The target is a SpoVG family protein from Clostridium tyrobutyricum, and the binder is an antibody Fv.

Target sequence: MEISNIRIVKRQPVGDRPSKLLAFASVIIDGGIAIHDIRIIRGDKELFLAFPIRVRKNGTRADIVHPINTETRNLLTKAIIDKFREETNEEIASSSGVTSE

Starting design: VH: EVQLVESGGDLVKPGGSLKLSCAASGFSISNYWMSWVRQTPDKRLEWVATIDDDGDDTYYPDSVKGRFTISRDNAKNTLYLQMSSLKSEDSAMYYCARIDRDLFAILDYWGQGTLVTVSA VL: DIVMTQSPSSLTVTAGEKVTMSCTSSQSFDEDHSNGYLVTWYQQKPGQPPKVLIYWATQKESGVPDRFTGSGSGTDFTLTISSVQAEDLAVYYCQNTYDLPLTFGGGTKLELK

Predicted structure:
């Protein structure tokens, strides 16, 4: 599976609280499918991705697109998070703080 | 500092009405979805209502739908719960809570609660 | 509605012991992060409101001690306290944070001898 055209949009601060949501990402899969609105989330020990959902009128959730196996999830996560770190130069306590080990 | 303070809990008779308020400070509720969650005397937690950030959409479980109305006044930084046709099973501590929509339906901060007792 | 079932209903342990409590959902959750294990654990100490402990089944909220660990998959989720301390006296709730209606488990009360 080929992942290309990774674009990162840093989240604009909303309100007065630190947010676990750091950025949105988009990618192209196999040169033919674009996925938008992938969320980059600050976790306890690492960054991870949340994939797009839609909230229906009645409040229930509908999944739009997500990986269905661990291999695909890991490929997307690595590609997108590596791109995020490259663009932000932001030190992320769970991941960048251990690079010298 | 984030603070949620509920008020308006009281003793009411079955069939009665009551309006709860939740005053927020240390943050703007206009940036959050807000919820009410109740804790019954047996310590069970039950979700009661959720309202989106501008008040356009509201959600309720079947147990209170049609009897309870959640509302908000973002200018006053205040959340409300209008309760009507109250039943003895509505007796509970009512908590105001905010929702972290970045992580979906996580109730990331709760107030101290206001006690509602429905008794003949 | 997704039913969340917690066990045991109460535990009495000595400080320093390892404690494990379980939460079972009536519906399997997806494994990925956007639809993953949207199960949240709350801690409620006596006289206090509930407080987020673990979100997305495994992620510790800021300020939560390392002795707390969330785990599980599918329908079966576990909260573990590796070495119980006196301040851990509380009721622990799991919650479906996947879809409406948001439903809670019945709670596990932790008591110290």
């Amino acid at each position: 599976m080929e992942i290309s055209n990774i674009r990162i949009v840093k989240r604009q601060p909303v309100g007065d609280r630190p947010s676990k949501l750091l950025a949105f990402a988009s990618v192209i899969i196999d040169g033919g499918i674009a996925i938008h609105d992938i969320r980059i989330i600050r976790g306890d020990k690492e960054l991870f991705l949340a994939f797009p959902i839609r909230v229906r009128k009645n409040g229930t959730r509908a999944d739009i697109v997500h990986p269905i196996n661990t291999e695909t999830r890991n490929l997307l996560t690595k590609a997108i998070i590596d791109k995020f770190r490259e663009e932000t130069n932001e030190e992320i306590a769970s991941s960048s703080g251990v690079t010298s080990e | 500092e984030v603070q949620l303070v509920e008020s308006g809990g009281d003793l009411v008779k079955p069939g009665g009405s009551l309006k709860l308020s939740c005053a927020a400070s240390g943050f703007s509720i206009s940036n959050y979805w807000m919820s009410w969650v109740r804790q019954t005397p047996d310590k069970r937690l039950e979700w009661v209502a959720t309202i989106d950030d501008d008040g356009d959409d509201t959600y309720y479980p079947d147990s209170v739908k049609g009897r309870f109305t959640i509302s908000r006044d973002n200018a006053k930084n205040t959340l409300y719960l209008q309760m009507s046709s109250l039943k003895s099973e509505d007796s509970a501590m009512y908590y105001c809570a905010r929702i972290d929509r970045d992580l979906f339906a996580i109730l990331d901060y709760w107030g101290q609660g206001t006690l509602v007792t429905v008794s003949a | 509605d997704i039913v969340m079932t917690q066990s045991p209903s109460s535990l009495t342990v000595t400080a320093g012991e390892k404690v494990t409590m379980s939460c079972t959902s009536s519906q399997s959750f997806d494994e990925d992060h956007s639809n993953g294990y949207l199960v949240t654990w709350y801690q409620q100490k006596p006289g206090q409101p509930p407080k987020v402990l673990i979100y997305w089944a495994t992620q510790k909220e800021s300020g939560v001690p390392d002795r707390f660990t969330g785990s599980g998959s599918g329908t079966d989720f576990t909260l573990t306290i590796s070495s119980v301390q006196a301040e851990d006296l509380a009721v622990y709730y799991c919650q479906n944070t996947y879809d409406l209606p948001l439903t809670f488990g019945g709670g596990t009360k932790l008591e110290l001898k």

Numbering is sequential along each chain, and residues marked heavy or light belong to the binder. Every structure and outcome here is a computer prediction, not a laboratory measurement.

At the start, CDR-H3 sets heavy Asp100 and Asp102 against the target's Arg17, with Asp102 also reaching its Arg11. Heavy Leu103 and Phe104 rest on the target's Ile41 and Ile53, respectively. CDR-L2 covers target Asp44, Phe48 and Ala50, while CDR-H2 and CDR-L3 meet the target from Lys57 to Arg61. Each step is compared with the parent sequence, the best design so far.

In what direction, if any, would heavy S28T, heavy D100S and light D30N move predicted binding? Sharply downward, with no dependable pose. Heavy Ser28 and light Asp30 have no lasting target contact, so the likeliest cost is the salt bridge from heavy Asp100 to target Arg17, which serine cannot make.

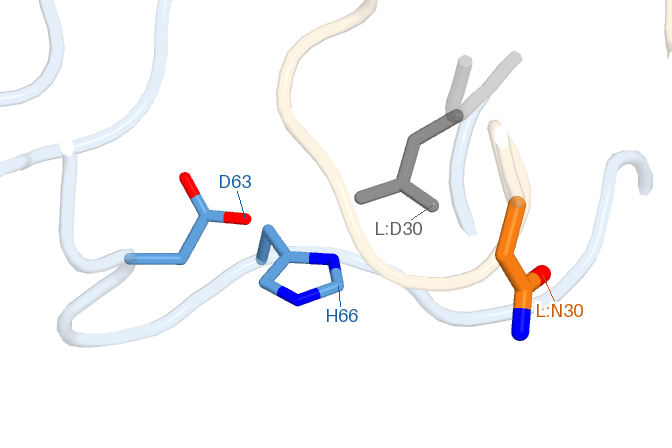
Light D30N near target Asp63 and His66, with the old side chain gray, the new one orange and target residues blue. Dashes in these pictures mark polar contacts in a single prediction; the discussion ignores those that don't recur across predictions.

What happens to predicted affinity with heavy Y59E, R101G and F104Y? It falls, and the pose becomes uncertain. In the parent, heavy Tyr59 lies against target Asn58 and Gly59, heavy Phe104 meets target Ile53, and heavy Arg101 only grazes target Arg39. Making both aromatic sites more polar may spoil their packing.

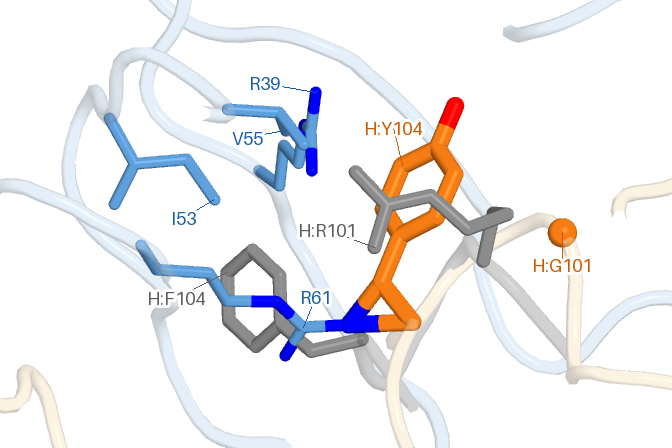
Heavy F104Y and R101G with target Arg39, Ile53, Val55 and Arg61.

Would heavy S28A, heavy D57Y and light D99I be expected to mature affinity? No, predicted affinity erodes badly, and no reliable pose emerges. Heavy Asp57 can no longer pair with target Lys57, and isoleucine replaces a polar residue that hydrogen-bonds to the target's Arg61 backbone. Either could matter.

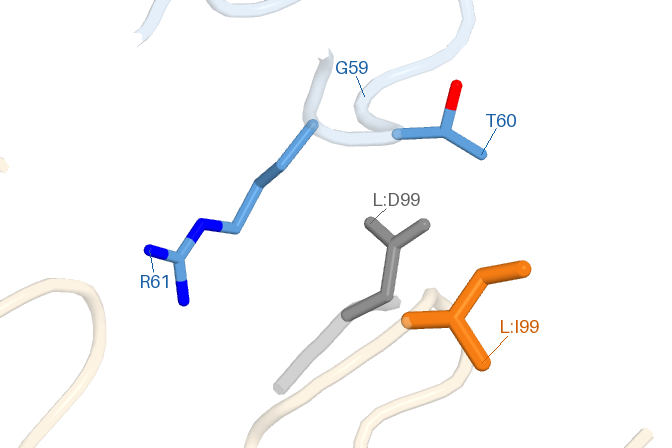
Light D99I with target Gly59, Thr60 and Arg61.

Does the heavy A105F variant hold the target more tightly? Seemingly yes, in the prediction, and it becomes the parent sequence. Alanine makes no steady contact, whereas the phenylalanine ring reaches target Val55, plausibly burying more hydrophobic surface. Heavy Phe104 also gains target Ala50, and light Leu100 forms a backbone hydrogen bond with target Gly59.

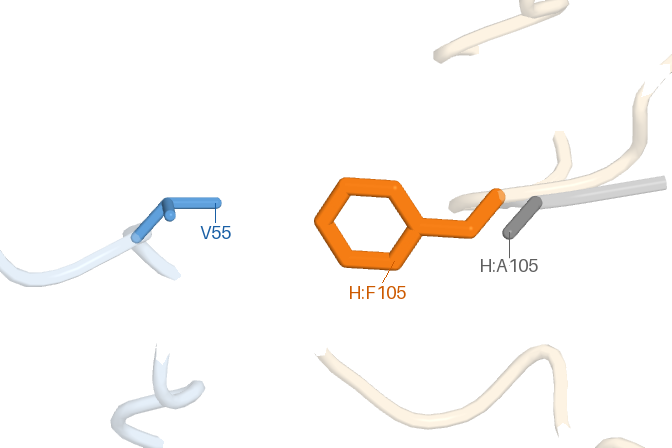
Heavy A105F with target Val55.

Is heavy Y59D with light H33S and Y98V an upgrade over the parent sequence? No, it is a large predicted downgrade, without a trustworthy pose. Light His33 only brushes the target, but heavy Tyr59 covers target Val55, Asn58 and Gly59, and light Tyr98 lies against target Arg61. Removing both tyrosine rings probably costs too much packing.

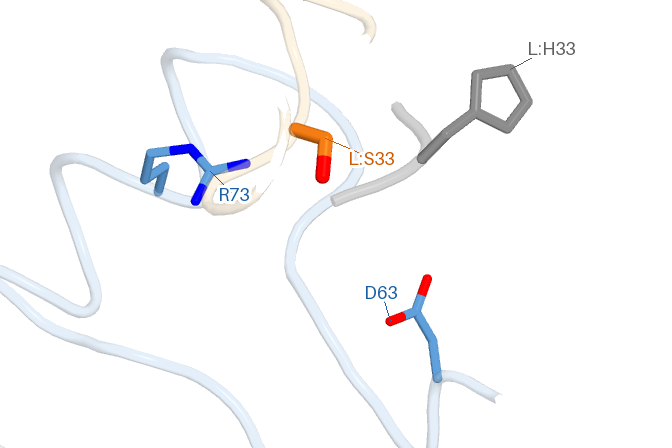
Light H33S, laid onto the earlier design's pose, with target Asp63 and Arg73.

Which way would heavy W33I, heavy Y59H and light Y55D move predicted binding? Downward. Both heavy positions lose target Val55, although histidine retains target Asn58 and Gly59. Light Asp55 trades packing on target Lys20 for a salt bridge, and light Trp56 loses target Ala50. New polar contacts, including heavy Asp100 with target Arg11, apparently fail to repay the lost packing.

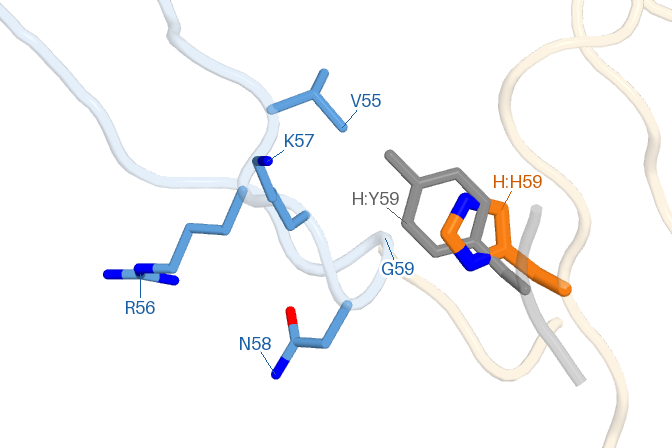
Heavy Y59H with the target stretch from Val55 to Gly59.

How does predicted affinity respond to heavy D57S, heavy F105V and light E61I? It falls steeply, leaving the pose unresolved. Heavy Asp57 now only skims target Lys57, so the other substitutions are stronger suspects. Valine may be too short to reach target Val55, and isoleucine cannot replace light Glu61's salt bridge to target Lys20.

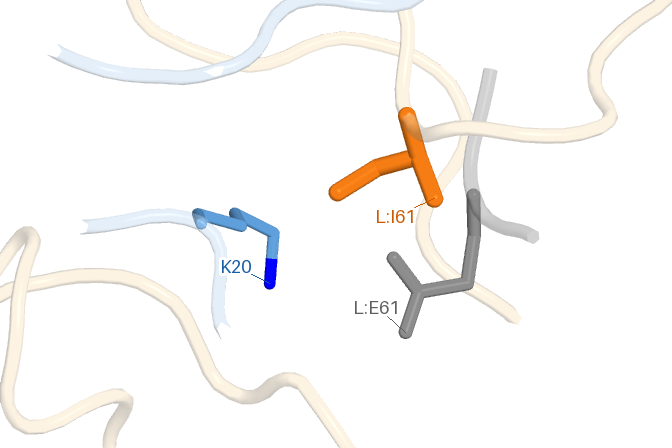
Light E61I with target Lys20.

Would heavy Y59I, D102S and F105I count as affinity-maturing? No, predicted affinity erodes severely, and no convincing pose is found. Two rings touching target Val55 become branched aliphatic side chains, and heavy Asp102's salt bridge to target Arg11 is removed. The rings' broad faces may be hard to replace, though the effects cannot be separated.

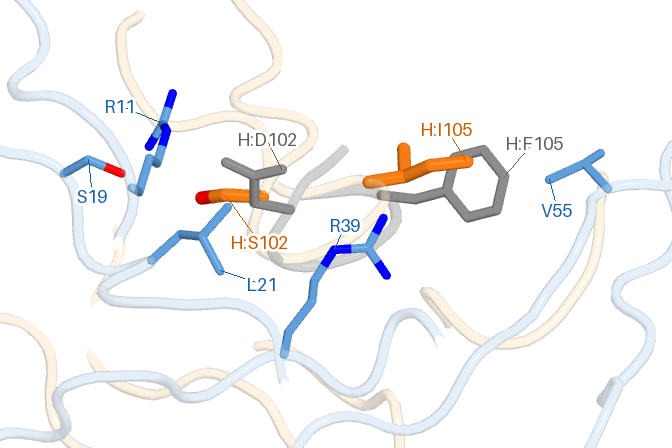
Heavy D102S and F105I with target Arg11, Ser19, Leu21, Arg39 and Val55.

Does the light Q59N variant grip more tightly? Seemingly not; its predicted grip stays similar, and the parent is kept. The shorter amide preserves the hydrogen bond to the target's Asp44 backbone and packs against that residue instead of target Phe48. Heavy Tyr59 loses target Val55 and light Asn35 loses target Ala50, at little apparent cost.

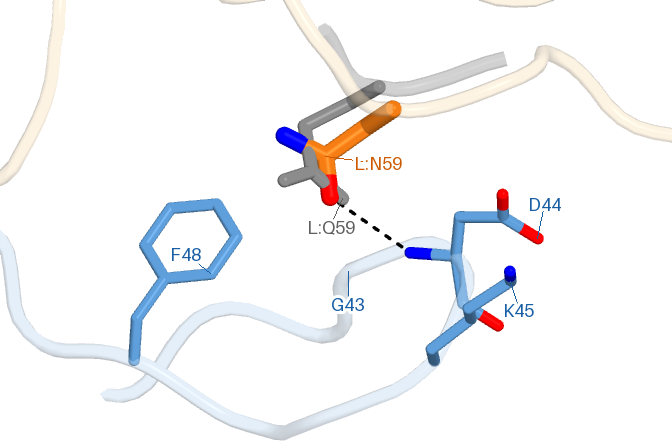
Light Q59N with target Gly43, Asp44, Lys45 and Phe48.

Is heavy D102F with light E31Y and H33R an upgrade? No, it is a predicted downgrade. Heavy Phe102 packs against target Leu21, Phe24 and Arg39 but gives up the salt bridge to target Arg11. Light Tyr31 adds packing on target Arg73, and light Arg33 engages target His66. These fuller contacts do not explain the decline.

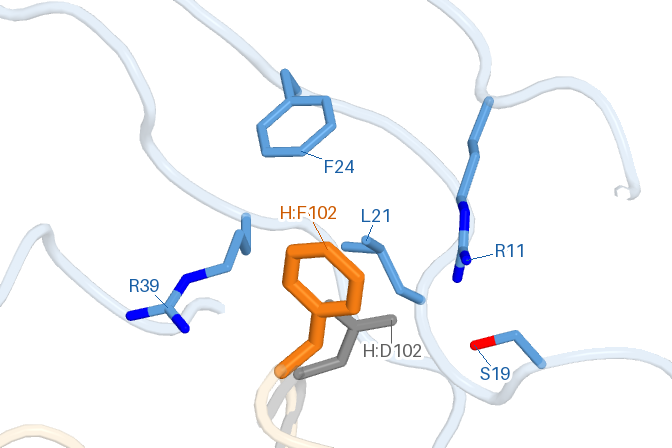
Heavy D102F with target Arg11, Ser19, Leu21, Phe24 and Arg39.

In what direction would heavy D102G, light K60R and light D99Q move predicted binding? Upward, and all three are carried forward. Heavy Gly102 gives up the salt bridge to target Arg11 and only grazes the surface, while heavy Asp100 gains packing on target Lys20 and heavy Tyr109 on target Arg17. Light Arg60 keeps the salt bridge to target Asp44, and light Gln99 hydrogen-bonds to the target's Arg61 backbone. Glycine may let CDR-H3 settle differently, but no substitution can be credited alone.

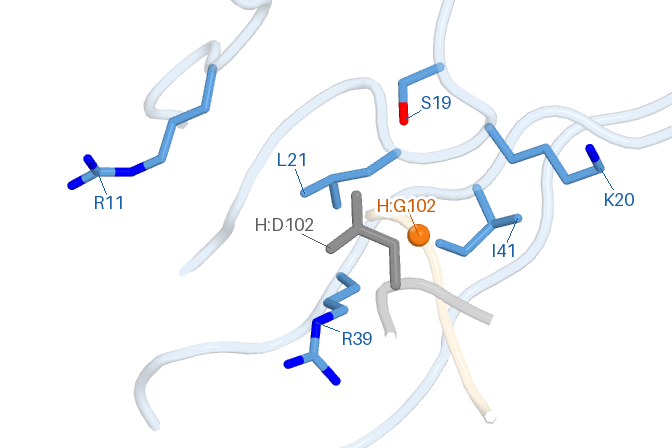
Heavy D102G with target Arg11, Ser19, Lys20, Leu21, Arg39 and Ile41.

What happens to predicted affinity with heavy R101H, heavy Y109Q and light L100E? It drops steeply, and the pose is in doubt. Heavy Arg101 has only glancing contacts, but heavy Tyr109 both packs against and hydrogen-bonds to target Arg17, and light Leu100 sits on target Gly59. Flexible polar replacements may fit those surfaces poorly.

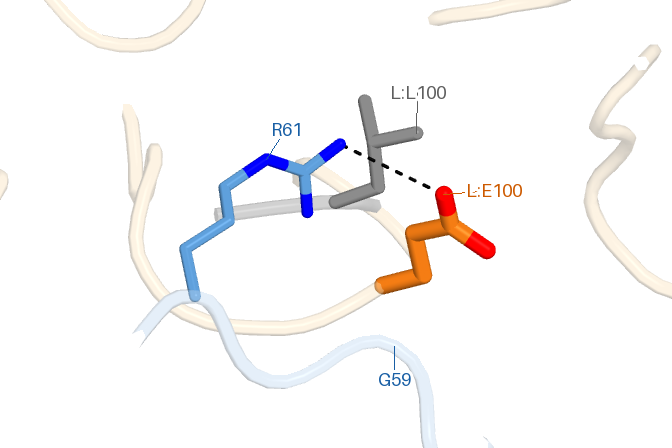
Light L100E with target Gly59 and Arg61.

Would heavy Y59F mature affinity? No, predicted affinity stays flat, and tyrosine is retained. Phenylalanine covers the same target residues, Val55, Lys57 and Gly59, although light Trp56 loses target Ile41. This suggests that the ring does the work and the hydroxyl is dispensable.

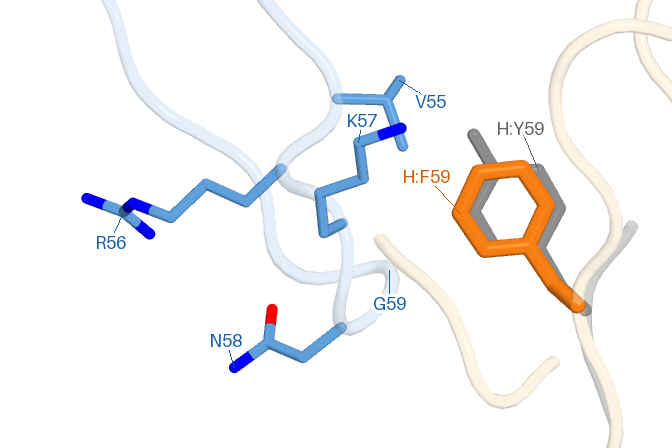
Heavy Y59F with the target stretch from Val55 to Gly59.

Does light Q59N tighten the hold of the current parent sequence? Seemingly not; the predicted grip is similar, and the parent stands. Asparagine again keeps the hydrogen bond to the target's Asp44 backbone and releases target Phe48. Heavy Leu103 picks up that ring, and other nearby gains and losses appear to cancel.

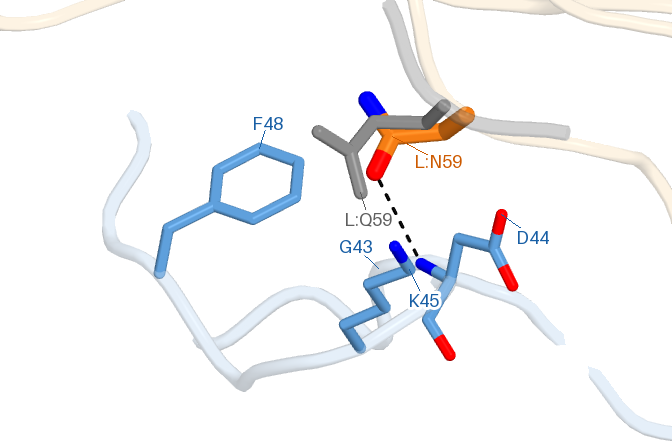
Light Q59N beside target Gly43, Asp44, Lys45 and Phe48.

Is heavy G102M with heavy F104W and light Y55R an upgrade? No, it is a major predicted downgrade, with no credible pose. The larger heavy side chains may crowd the target around its Leu21, Ala50 and Ile53. Light Tyr55 packs on target Lys20 and hydrogen-bonds to the target's Arg42 backbone, so arginine there could bring like charges together.

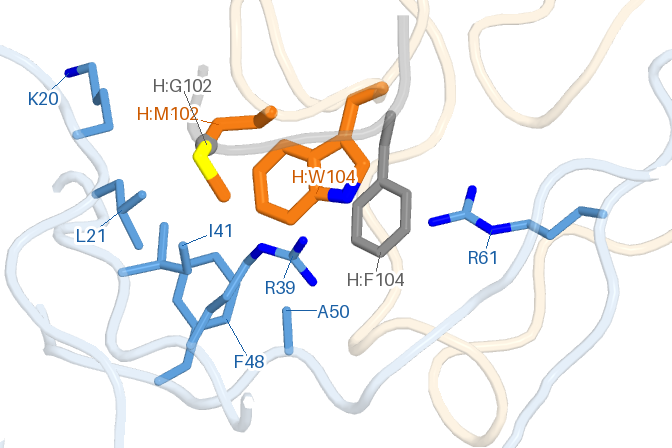
Heavy F104W and G102M with target Lys20, Leu21, Arg39, Ile41, Phe48, Ala50 and Arg61.

Which way would heavy R101E, light N35G and light Q59N move predicted binding? Upward, and all three are kept. Heavy Arg101 only skims target Arg11, whereas glutamate forms a salt bridge with it and packs on target Leu21. Heavy Asp100 also pairs with target Lys20. Light Gly35 gives up contacts with target Ala50 and Phe51, while light Asn59 keeps its hydrogen bond to the target's Asp44 backbone. Since Q59N is neutral alone, the charge reversal is an appealing explanation, though N35G may contribute.

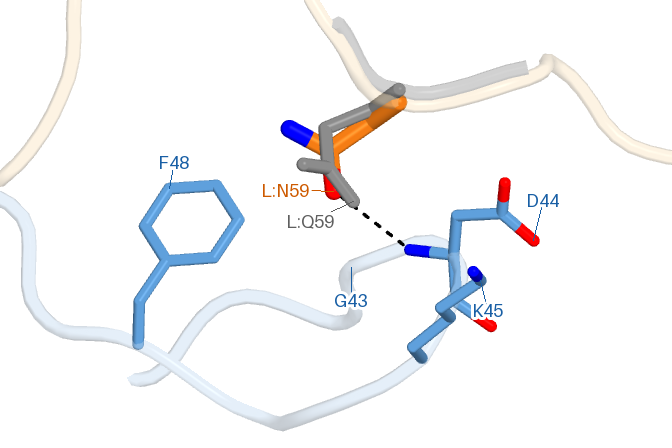
Light Q59N shown with target Gly43, Asp44, Lys45 and Phe48.

This is the best design overall, with a confidently modelled interface and far better predicted binding than the start. It carries heavy R101E, D102G and A105F, and light N35G, Q59N, K60R and D99Q.

Final design: VH: EVQLVESGGDLVKPGGSLKLSCAASGFSISNYWMSWVRQTPDKRLEWVATIDDDGDDTYYPDSVKGRFTISRDNAKNTLYLQMSSLKSEDSAMYYCARIDEGLFFILDYWGQGTLVTVSA VL: DIVMTQSPSSLTVTAGEKVTMSCTSSQSFDEDHSGGYLVTWYQQKPGQPPKVLIYWATNRESGVPDRFTGSGSGTDFTLTISSVQAEDLAVYYCQNTYQLPLTFGGGTKLELK

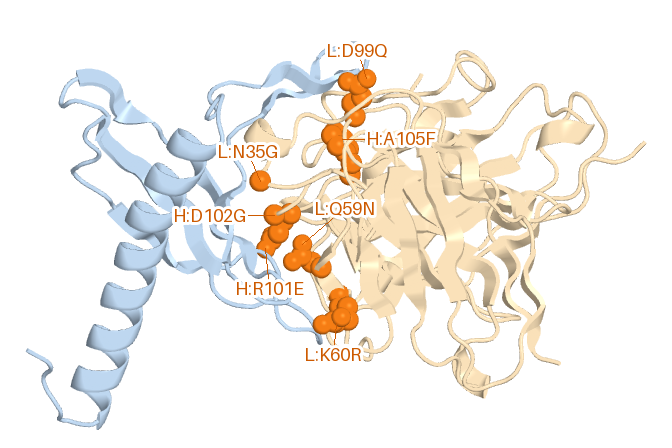
The whole final complex, with the target pale blue, the binder pale orange and side chains that differ from the start as orange spheres.

What does this target want from a binder? The predictions favor aromatic rings around its Val55, supplied by heavy Trp33, Phe105 and either tyrosine or phenylalanine at heavy 59. Heavy Phe105 is the only gain traced to a single substitution. Heavy Leu103, heavy Phe104 and light Trp56 cover the target's hydrophobic Ile41, Ile53, Phe48 and Ala50.

The target's basic Arg11, Arg17 and Lys20 appear to suit acids at heavy 100, heavy 101 and light 61, backed by tyrosines at heavy 109 and light 55, with glycine at heavy 102. Its Asp44 takes a positive side chain at light 60 and either amide at light 59. Light Tyr98, Gln99 and Leu100 hold the target from Gly59 to Arg61 through packing and backbone hydrogen bonds.

The predictions discourage replacing the contacting rings with smaller or charged side chains, removing the acid at heavy 100 or light 61, and adding bulk at heavy 102 or 104. These cautions come from combined substitutions, so each remains an inference.